Biochemist: The site on this Mrr-like N-terminal domain protein from Lactobacillaceae mixes arginines and lysines with exposed aromatic and aliphatic side chains. How does a minibinder satisfy both charge and grease?

The target is MSGFAKMTTYKKEEFLEKEILNYLQKIHQPATRTQIAEYLVKNTDSIPNDSLKYVTSKKTGREYVPFMNRLSFAITSLRKAQLIDHPKRGTTVLTKLGQDINPDNEKYIHKLVMKGWAKL

The starting binder is DAELDAFLDDFDLDDEEIAQFLADPAYEEEEVKPSDLDLSNPAMGGKVMQFAKNNTKKIFTAVVENGDYAEAKKYLQEIKDVRQKFVALNPELQ

Computed backbone of the complex, before any changes:
Amino acid sequence: MSGFAKMTTYKKEEFLEKEILNYLQKIHQPATRTQIAEYLVKNTDSIPNDSLKYVTSKKTGREYVPFMNRLSFAITSLRKAQLIDHPKRGTTVLTKLGQDINPDNEKYIHKLVMKGWAKL
Amino acid sequence: DAELDAFLDDFDLDDEEIAQFLADPAYEEEEVKPSDLDLSNPAMGGKVMQFAKNNTKKIFTAVVENGDYAEAKKYLQEIKDVRQKFVALNPELQ
Repeated sequence: MSGFAKMTTYKKEEFLEKEILNYLQKIHQPATRTQIAEYLVKNTDSIPNDSLKYVTSKKTGREYVPFMNRLSFAITSLRKAQLIDHPKRGTTVLTKLGQDINPDNEKYIHKLVMKGWAKL
Repeated sequence: DAELDAFLDDFDLDDEEIAQFLADPAYEEEEVKPSDLDLSNPAMGGKVMQFAKNNTKKIFTAVVENGDYAEAKKYLQEIKDVRQKFVALNPELQ
């Protein structure tokens, strides 16, 4: 079983926060949620290749993609941390802080995310 | 309510994406309860974040499924109260 699949929901989102920043810093241009998802699944060894398949909710019968939900929360956390922004619906860009941050400094990223989630 | 609207707007989700989020049992299956939080312990940061995300699911449910904005604001206030207390008890986090 892959390392990502074994993570709790919270840990998956923290892992993705780092990987989203790495990707956006590499491409230096806007990206959609789908572009980010496809890149990360294809290029991240710990993420199963089939992570974008739909699953069916046992409770409601509605189909959903768990990975896309984890990704959306991760993107939201980065926005609350002021590391990314949405210049238009569905598009993600780095802020200046997001361009300058070291994605390997996970403690600092987590601190910014924690501060952003209950902005006072 | 501007604060609730701003909180929800941060997610950048359309109606279909919200529906997929609500169909997902995550955040209900891995719920952190208030009794799990020792806010004087700085190592609680991960659980504080998990609590915030659990309450986010409740916020979306209250608004979208129940039309209950007062309940949604309560869950949002719970996030803020926990975060405020956590930072107050752990000054190094400022």

Structural biologist: It begins with acidic residues facing the charges and nonpolar ones on the greasy patches. All structures and outcomes here are computed, not measured.

Biochemist: What about binder Asp14 to Glu, Ala19 to Asp and Lys80 to Arg?

Structural biologist: The originals touch target Arg89, Arg62 and Leu120, respectively. Predicted affinity is essentially unchanged, so the starting binder remains the working design. Asp19 adds a salt bridge to Arg62 and Arg80 bonds to Leu120's backbone, but bridges lost elsewhere may offset these.

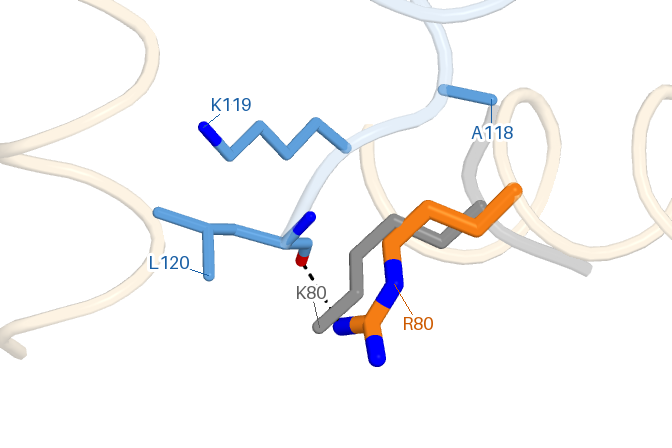
Lys80 to Arg near target Ala118, Lys119 and Leu120, with the old side chain gray, the new orange and the target blue. Dashes in these pictures mark polar contacts in a single prediction; the text follows the consensus of the predictions, so the two can differ.

Biochemist: Glu3 to Leu, Phe21 to Asp and Arg83 to His?

Structural biologist: Glu3 has no steady partner, Phe21 lies against target Phe73, and Arg83 against target Met114 and Ala118. This mutant ranks better and becomes the working design. Leu3 reaches target Leu120, Asp21 meets Asn69, and His83 adds Trp117. Extra nonpolar contact may help, though no substitution can take individual credit.

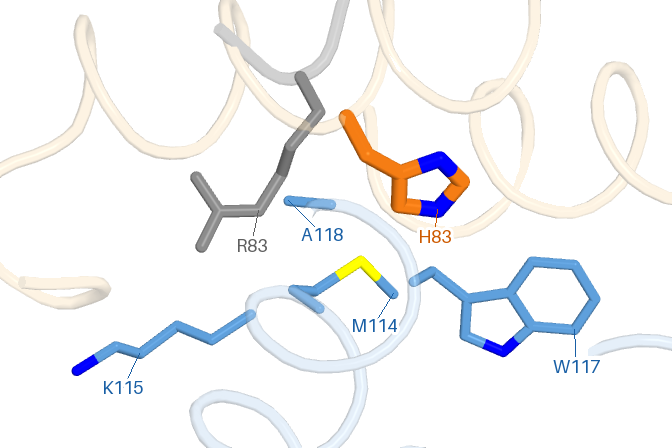
Arg83 to His beside target Met114, Lys115, Trp117 and Ala118.

Biochemist: Then Asp21 to Gln?

Structural biologist: Asp21, in the second helix, rests on target Asn69. Predicted affinity rises, and we keep Gln21. It hydrogen-bonds to Asn69's backbone and restores contact with target Phe73. A longer, neutral side chain probably serves both neighbours.

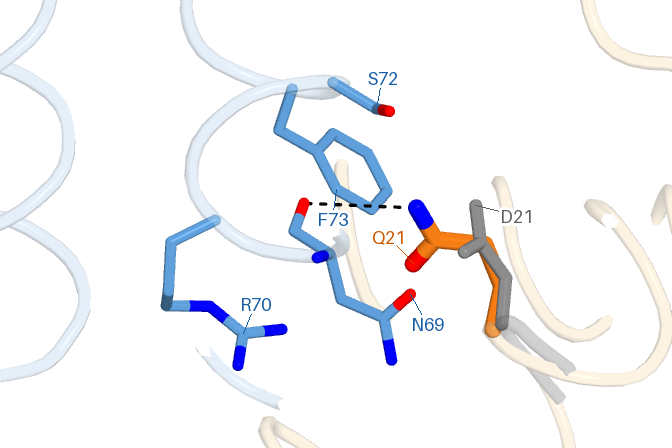
Asp21 to Gln with target Asn69, Arg70, Ser72 and Phe73.

Biochemist: Asp10 to Gly, Leu13 to Gly and Lys53 to Asp?

Structural biologist: Asp10 pairs with target Arg79 and Lys80, Leu13 grazes the target, and Lys53 pairs with target Glu13. Predicted affinity falls sharply, so all are discarded. Gly10 loses its bridges, and Asp53 gains target Arg70 but sits near the like-charged Glu13. The glycines may also loosen the backbone; these causes cannot be separated.

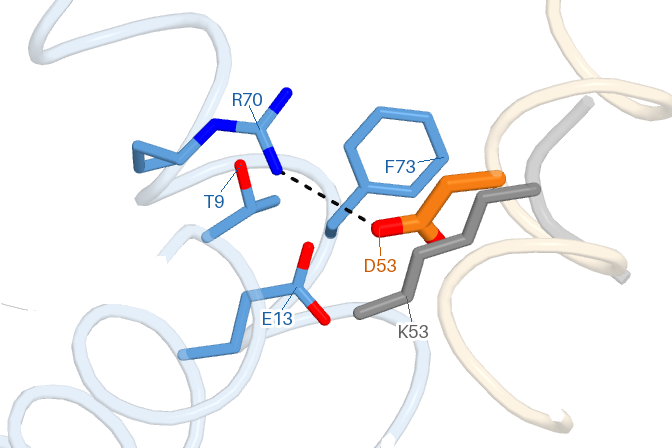
Lys53 to Asp among target Thr9, Glu13, Arg70 and Phe73.

Biochemist: How does Tyr27 to Pro fare?

Structural biologist: This loop tyrosine touches target Thr9 and Phe73 and hydrogen-bonds to Glu13. The mutant ranks about level, and Tyr27 stays. Proline makes no lasting contact, suggesting those interactions are dispensable.

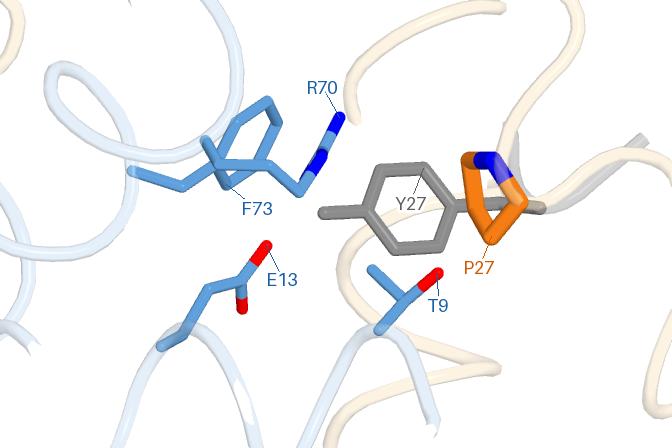
Tyr27 to Pro near target Thr9, Glu13, Arg70 and Phe73.

Biochemist: And next door, Glu28 to Asp?

Structural biologist: Glu28 forms a salt bridge with target Lys59. Predicted affinity holds steady, and we retain Glu28. The shorter aspartate hardly reaches the lysine, so that bridge probably contributes little.

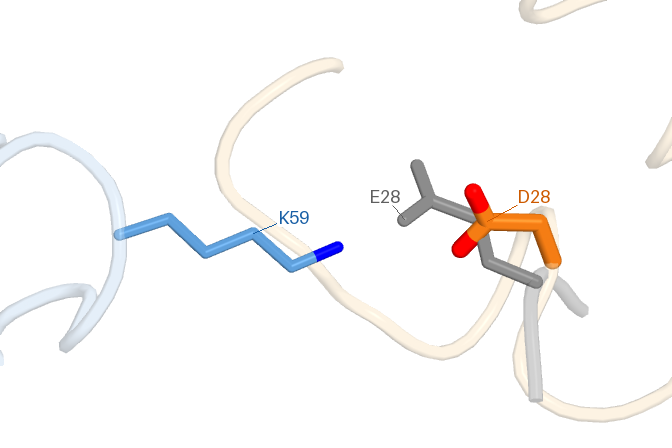
Glu28 to Asp beside target Lys59.

Biochemist: What of Asp24 to Glu?

Structural biologist: Asp24 contacts target Tyr64, hydrogen-bonds to Asn69 and pairs with Arg70. By the model, the mutant is about as likely to bind, and it is not adopted. Glutamate keeps those partners, so either length apparently fits.

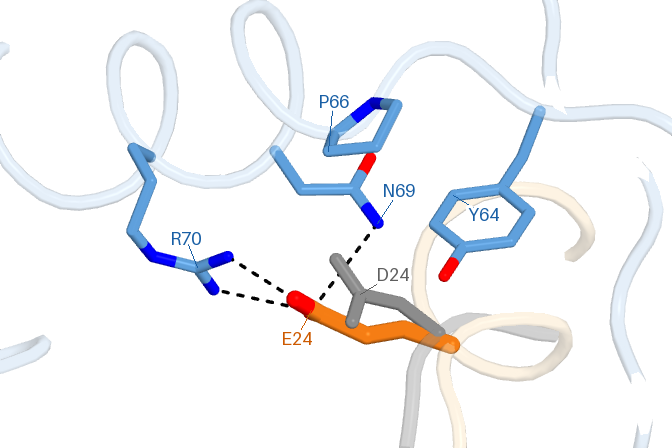
Asp24 to Glu with target Tyr64, Pro66, Asn69 and Arg70.

Biochemist: Phe11 to His, Asp14 to Glu and Glu17 to Trp?

Structural biologist: Phe11 sits on target Phe73 and Thr76; both acids pair with target Arg89, and Glu17 also with Arg33. The ranking hardly moves, leaving the working design intact. His11 adds a hydrogen bond to Thr76, and Trp17 lies against target Arg33 and Met68, perhaps compensating for the lost salt bridges.

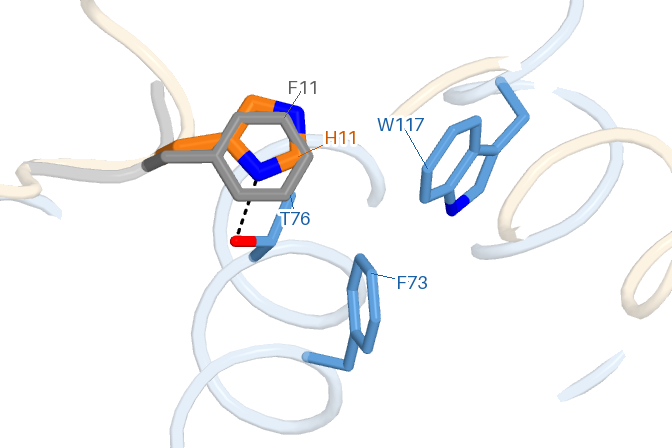
Phe11 to His near target Phe73, Thr76 and Trp117.

Biochemist: Asp12 to Glu, Glu16 to Arg and Leu22 to Met?

Structural biologist: Asp12 bridges to target Arg33 and Arg89, Glu16 to Arg62, and Leu22's backbone bonds to Lys59. Predicted affinity is similar, and none is kept. Glu12 trades its bridges for a hydrogen bond to target His86, while Arg16 and Met22 lack steady partners. The contacts don't explain this tolerance.

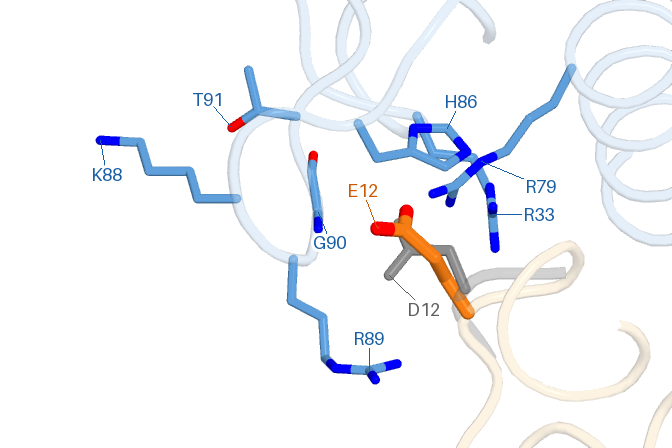
Asp12 to Glu near target Arg33, His86, Arg89 and Gly90.

Biochemist: Suppose we take Leu13 to Arg?

Structural biologist: This loop leucine only brushes target Arg33, Ser72 and Arg89. The substitution is predicted to destabilize the complex and is rejected. Arg13 finds no stable partner, the binder shifts, and its Asp12, Asp14 and Glu16 lose salt bridges. Repulsion from the target's arginines is a plausible cause.

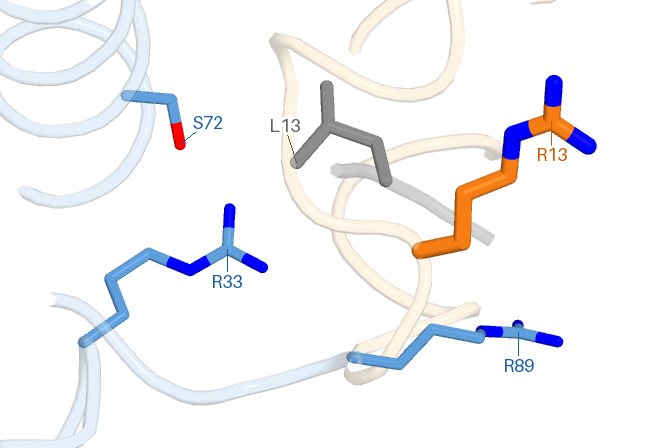
Leu13 to Arg near target Arg33, Ser72 and Arg89.

Biochemist: Lys53 to Ile?

Structural biologist: From the third helix, Lys53 pairs with target Glu13 and leans on Phe73. The mutant ranks much the same, so lysine stays. Isoleucine keeps only the Phe73 contact, implying that the charge is optional.

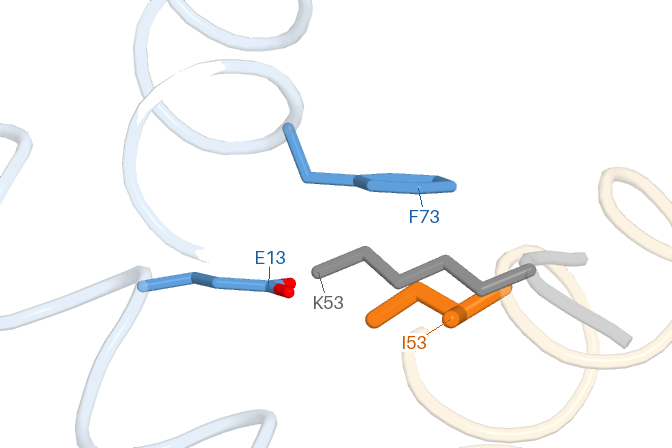
Lys53 to Ile beside target Glu13 and Phe73.

Biochemist: How about Asp14 to Ser?

Structural biologist: Asp14 bridges to target Arg89. Predicted affinity barely changes, and aspartate remains. Serine scarcely touches Arg89, but binder Asp12 and Glu17 still pair with it, which may suffice.

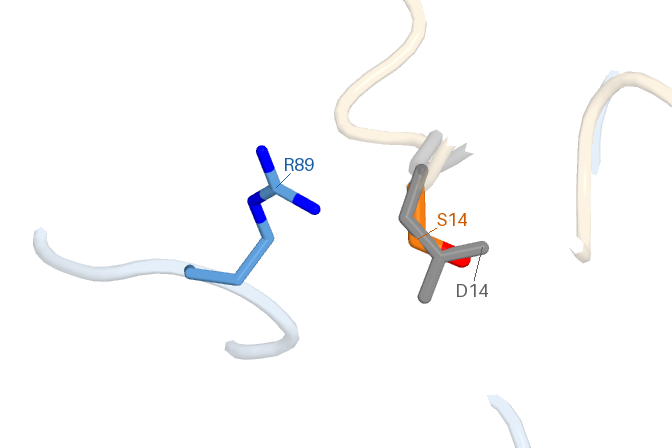
Asp14 to Ser beside target Arg89.

Biochemist: Phe86 to Leu?

Structural biologist: Phe86, in the fourth helix, rests against target Met114. The model finds binding about equally likely, and we keep Phe86. Leucine loses the contact, which is presumably peripheral.

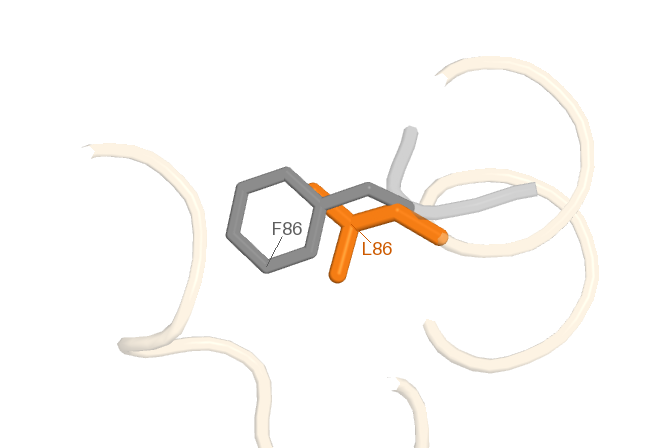
Phe86 to Leu, with the old binder laid onto the new pose and no target residue close enough to draw.

Biochemist: And Leu76 to Ile?

Structural biologist: Leu76 touches target Leu120. There is no clear change in rank, so it stays. Isoleucine makes the same contact, as might be expected of a similarly greasy isomer.

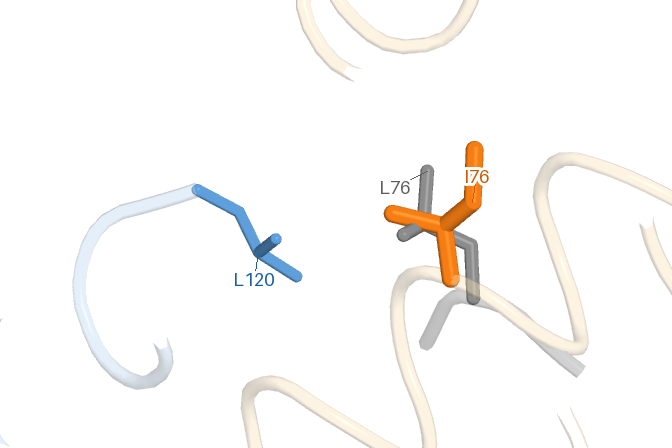
Leu76 to Ile beside target Leu120.

Biochemist: What happens with His83 to Met?

Structural biologist: His83 lies against target Met114, Trp117 and Ala118. Predicted affinity is higher, and Met83 joins the working design. Its partners are the same, but a flexible, nonpolar chain probably fits this hydrophobic patch better than a polar ring.

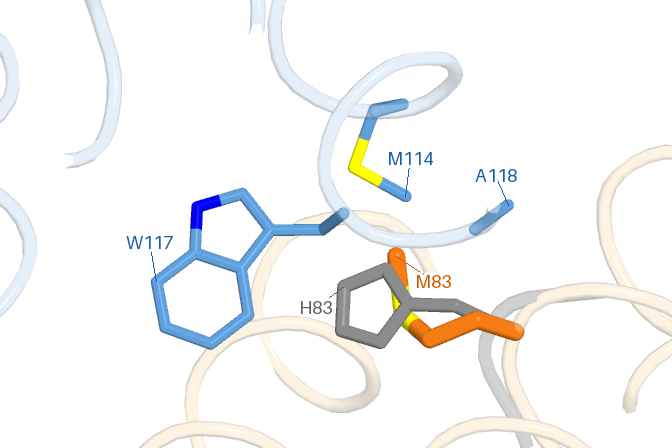
His83 to Met against target Met114, Trp117 and Ala118.

Biochemist: Asp14 to Leu, Gln21 to Arg and Lys53 to Leu?

Structural biologist: Asp14 pairs with target Arg89, Gln21 contacts Asn69 and Phe73, and Lys53 meets Glu13, Phe73 and Trp117. By the model, this mutant is far less likely to bind, and it is dropped. Both leucines forfeit salt bridges, and Arg21 leaves its partners for target Ser72. Since positions 14 and 53 each tolerated losing their charge, I suspect Arg21, though the combination could be responsible.

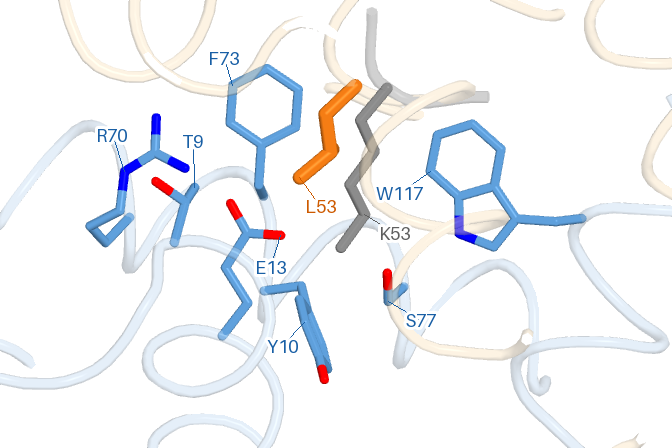
Lys53 to Leu near target Glu13, Phe73 and Trp117.

Biochemist: Which design comes out best overall?

Structural biologist: The one carrying Glu3 to Leu, Phe21 to Gln and Arg83 to Met. It ranks far better than the start, with a confidently predicted interface.

Its sequence is DALLDAFLDDFDLDDEEIAQQLADPAYEEEEVKPSDLDLSNPAMGGKVMQFAKNNTKKIFTAVVENGDYAEAKKYLQEIKDVMQKFVALNPELQ

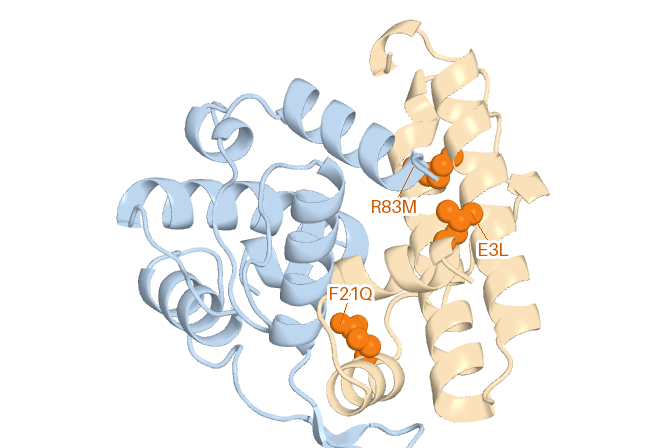
The whole final complex, with the target pale blue, the binder pale orange and side chains that differ from the start as orange spheres.

Biochemist: So what does this target want?

Structural biologist: The predictions favor glutamine at binder position 21, spanning target Asn69 and Phe73, and methionine at 83, on the patch around target Trp117. Binder Phe7, Phe11 and Met49 also cover that tryptophan. Acids at binder positions 10, 12, 14, 16, 17 and 24 face the target's basic residues, though several of their salt bridges appear expendable, as do the contacts of binder Tyr27, Glu28 and Phe86.

The predictions argue against arginine at binder position 13, near the target's own arginines. Less certainly, because they came in combinations, they also disfavor glycines at 10 and 13, arginine at 21, and aspartate at 53 facing target Glu13.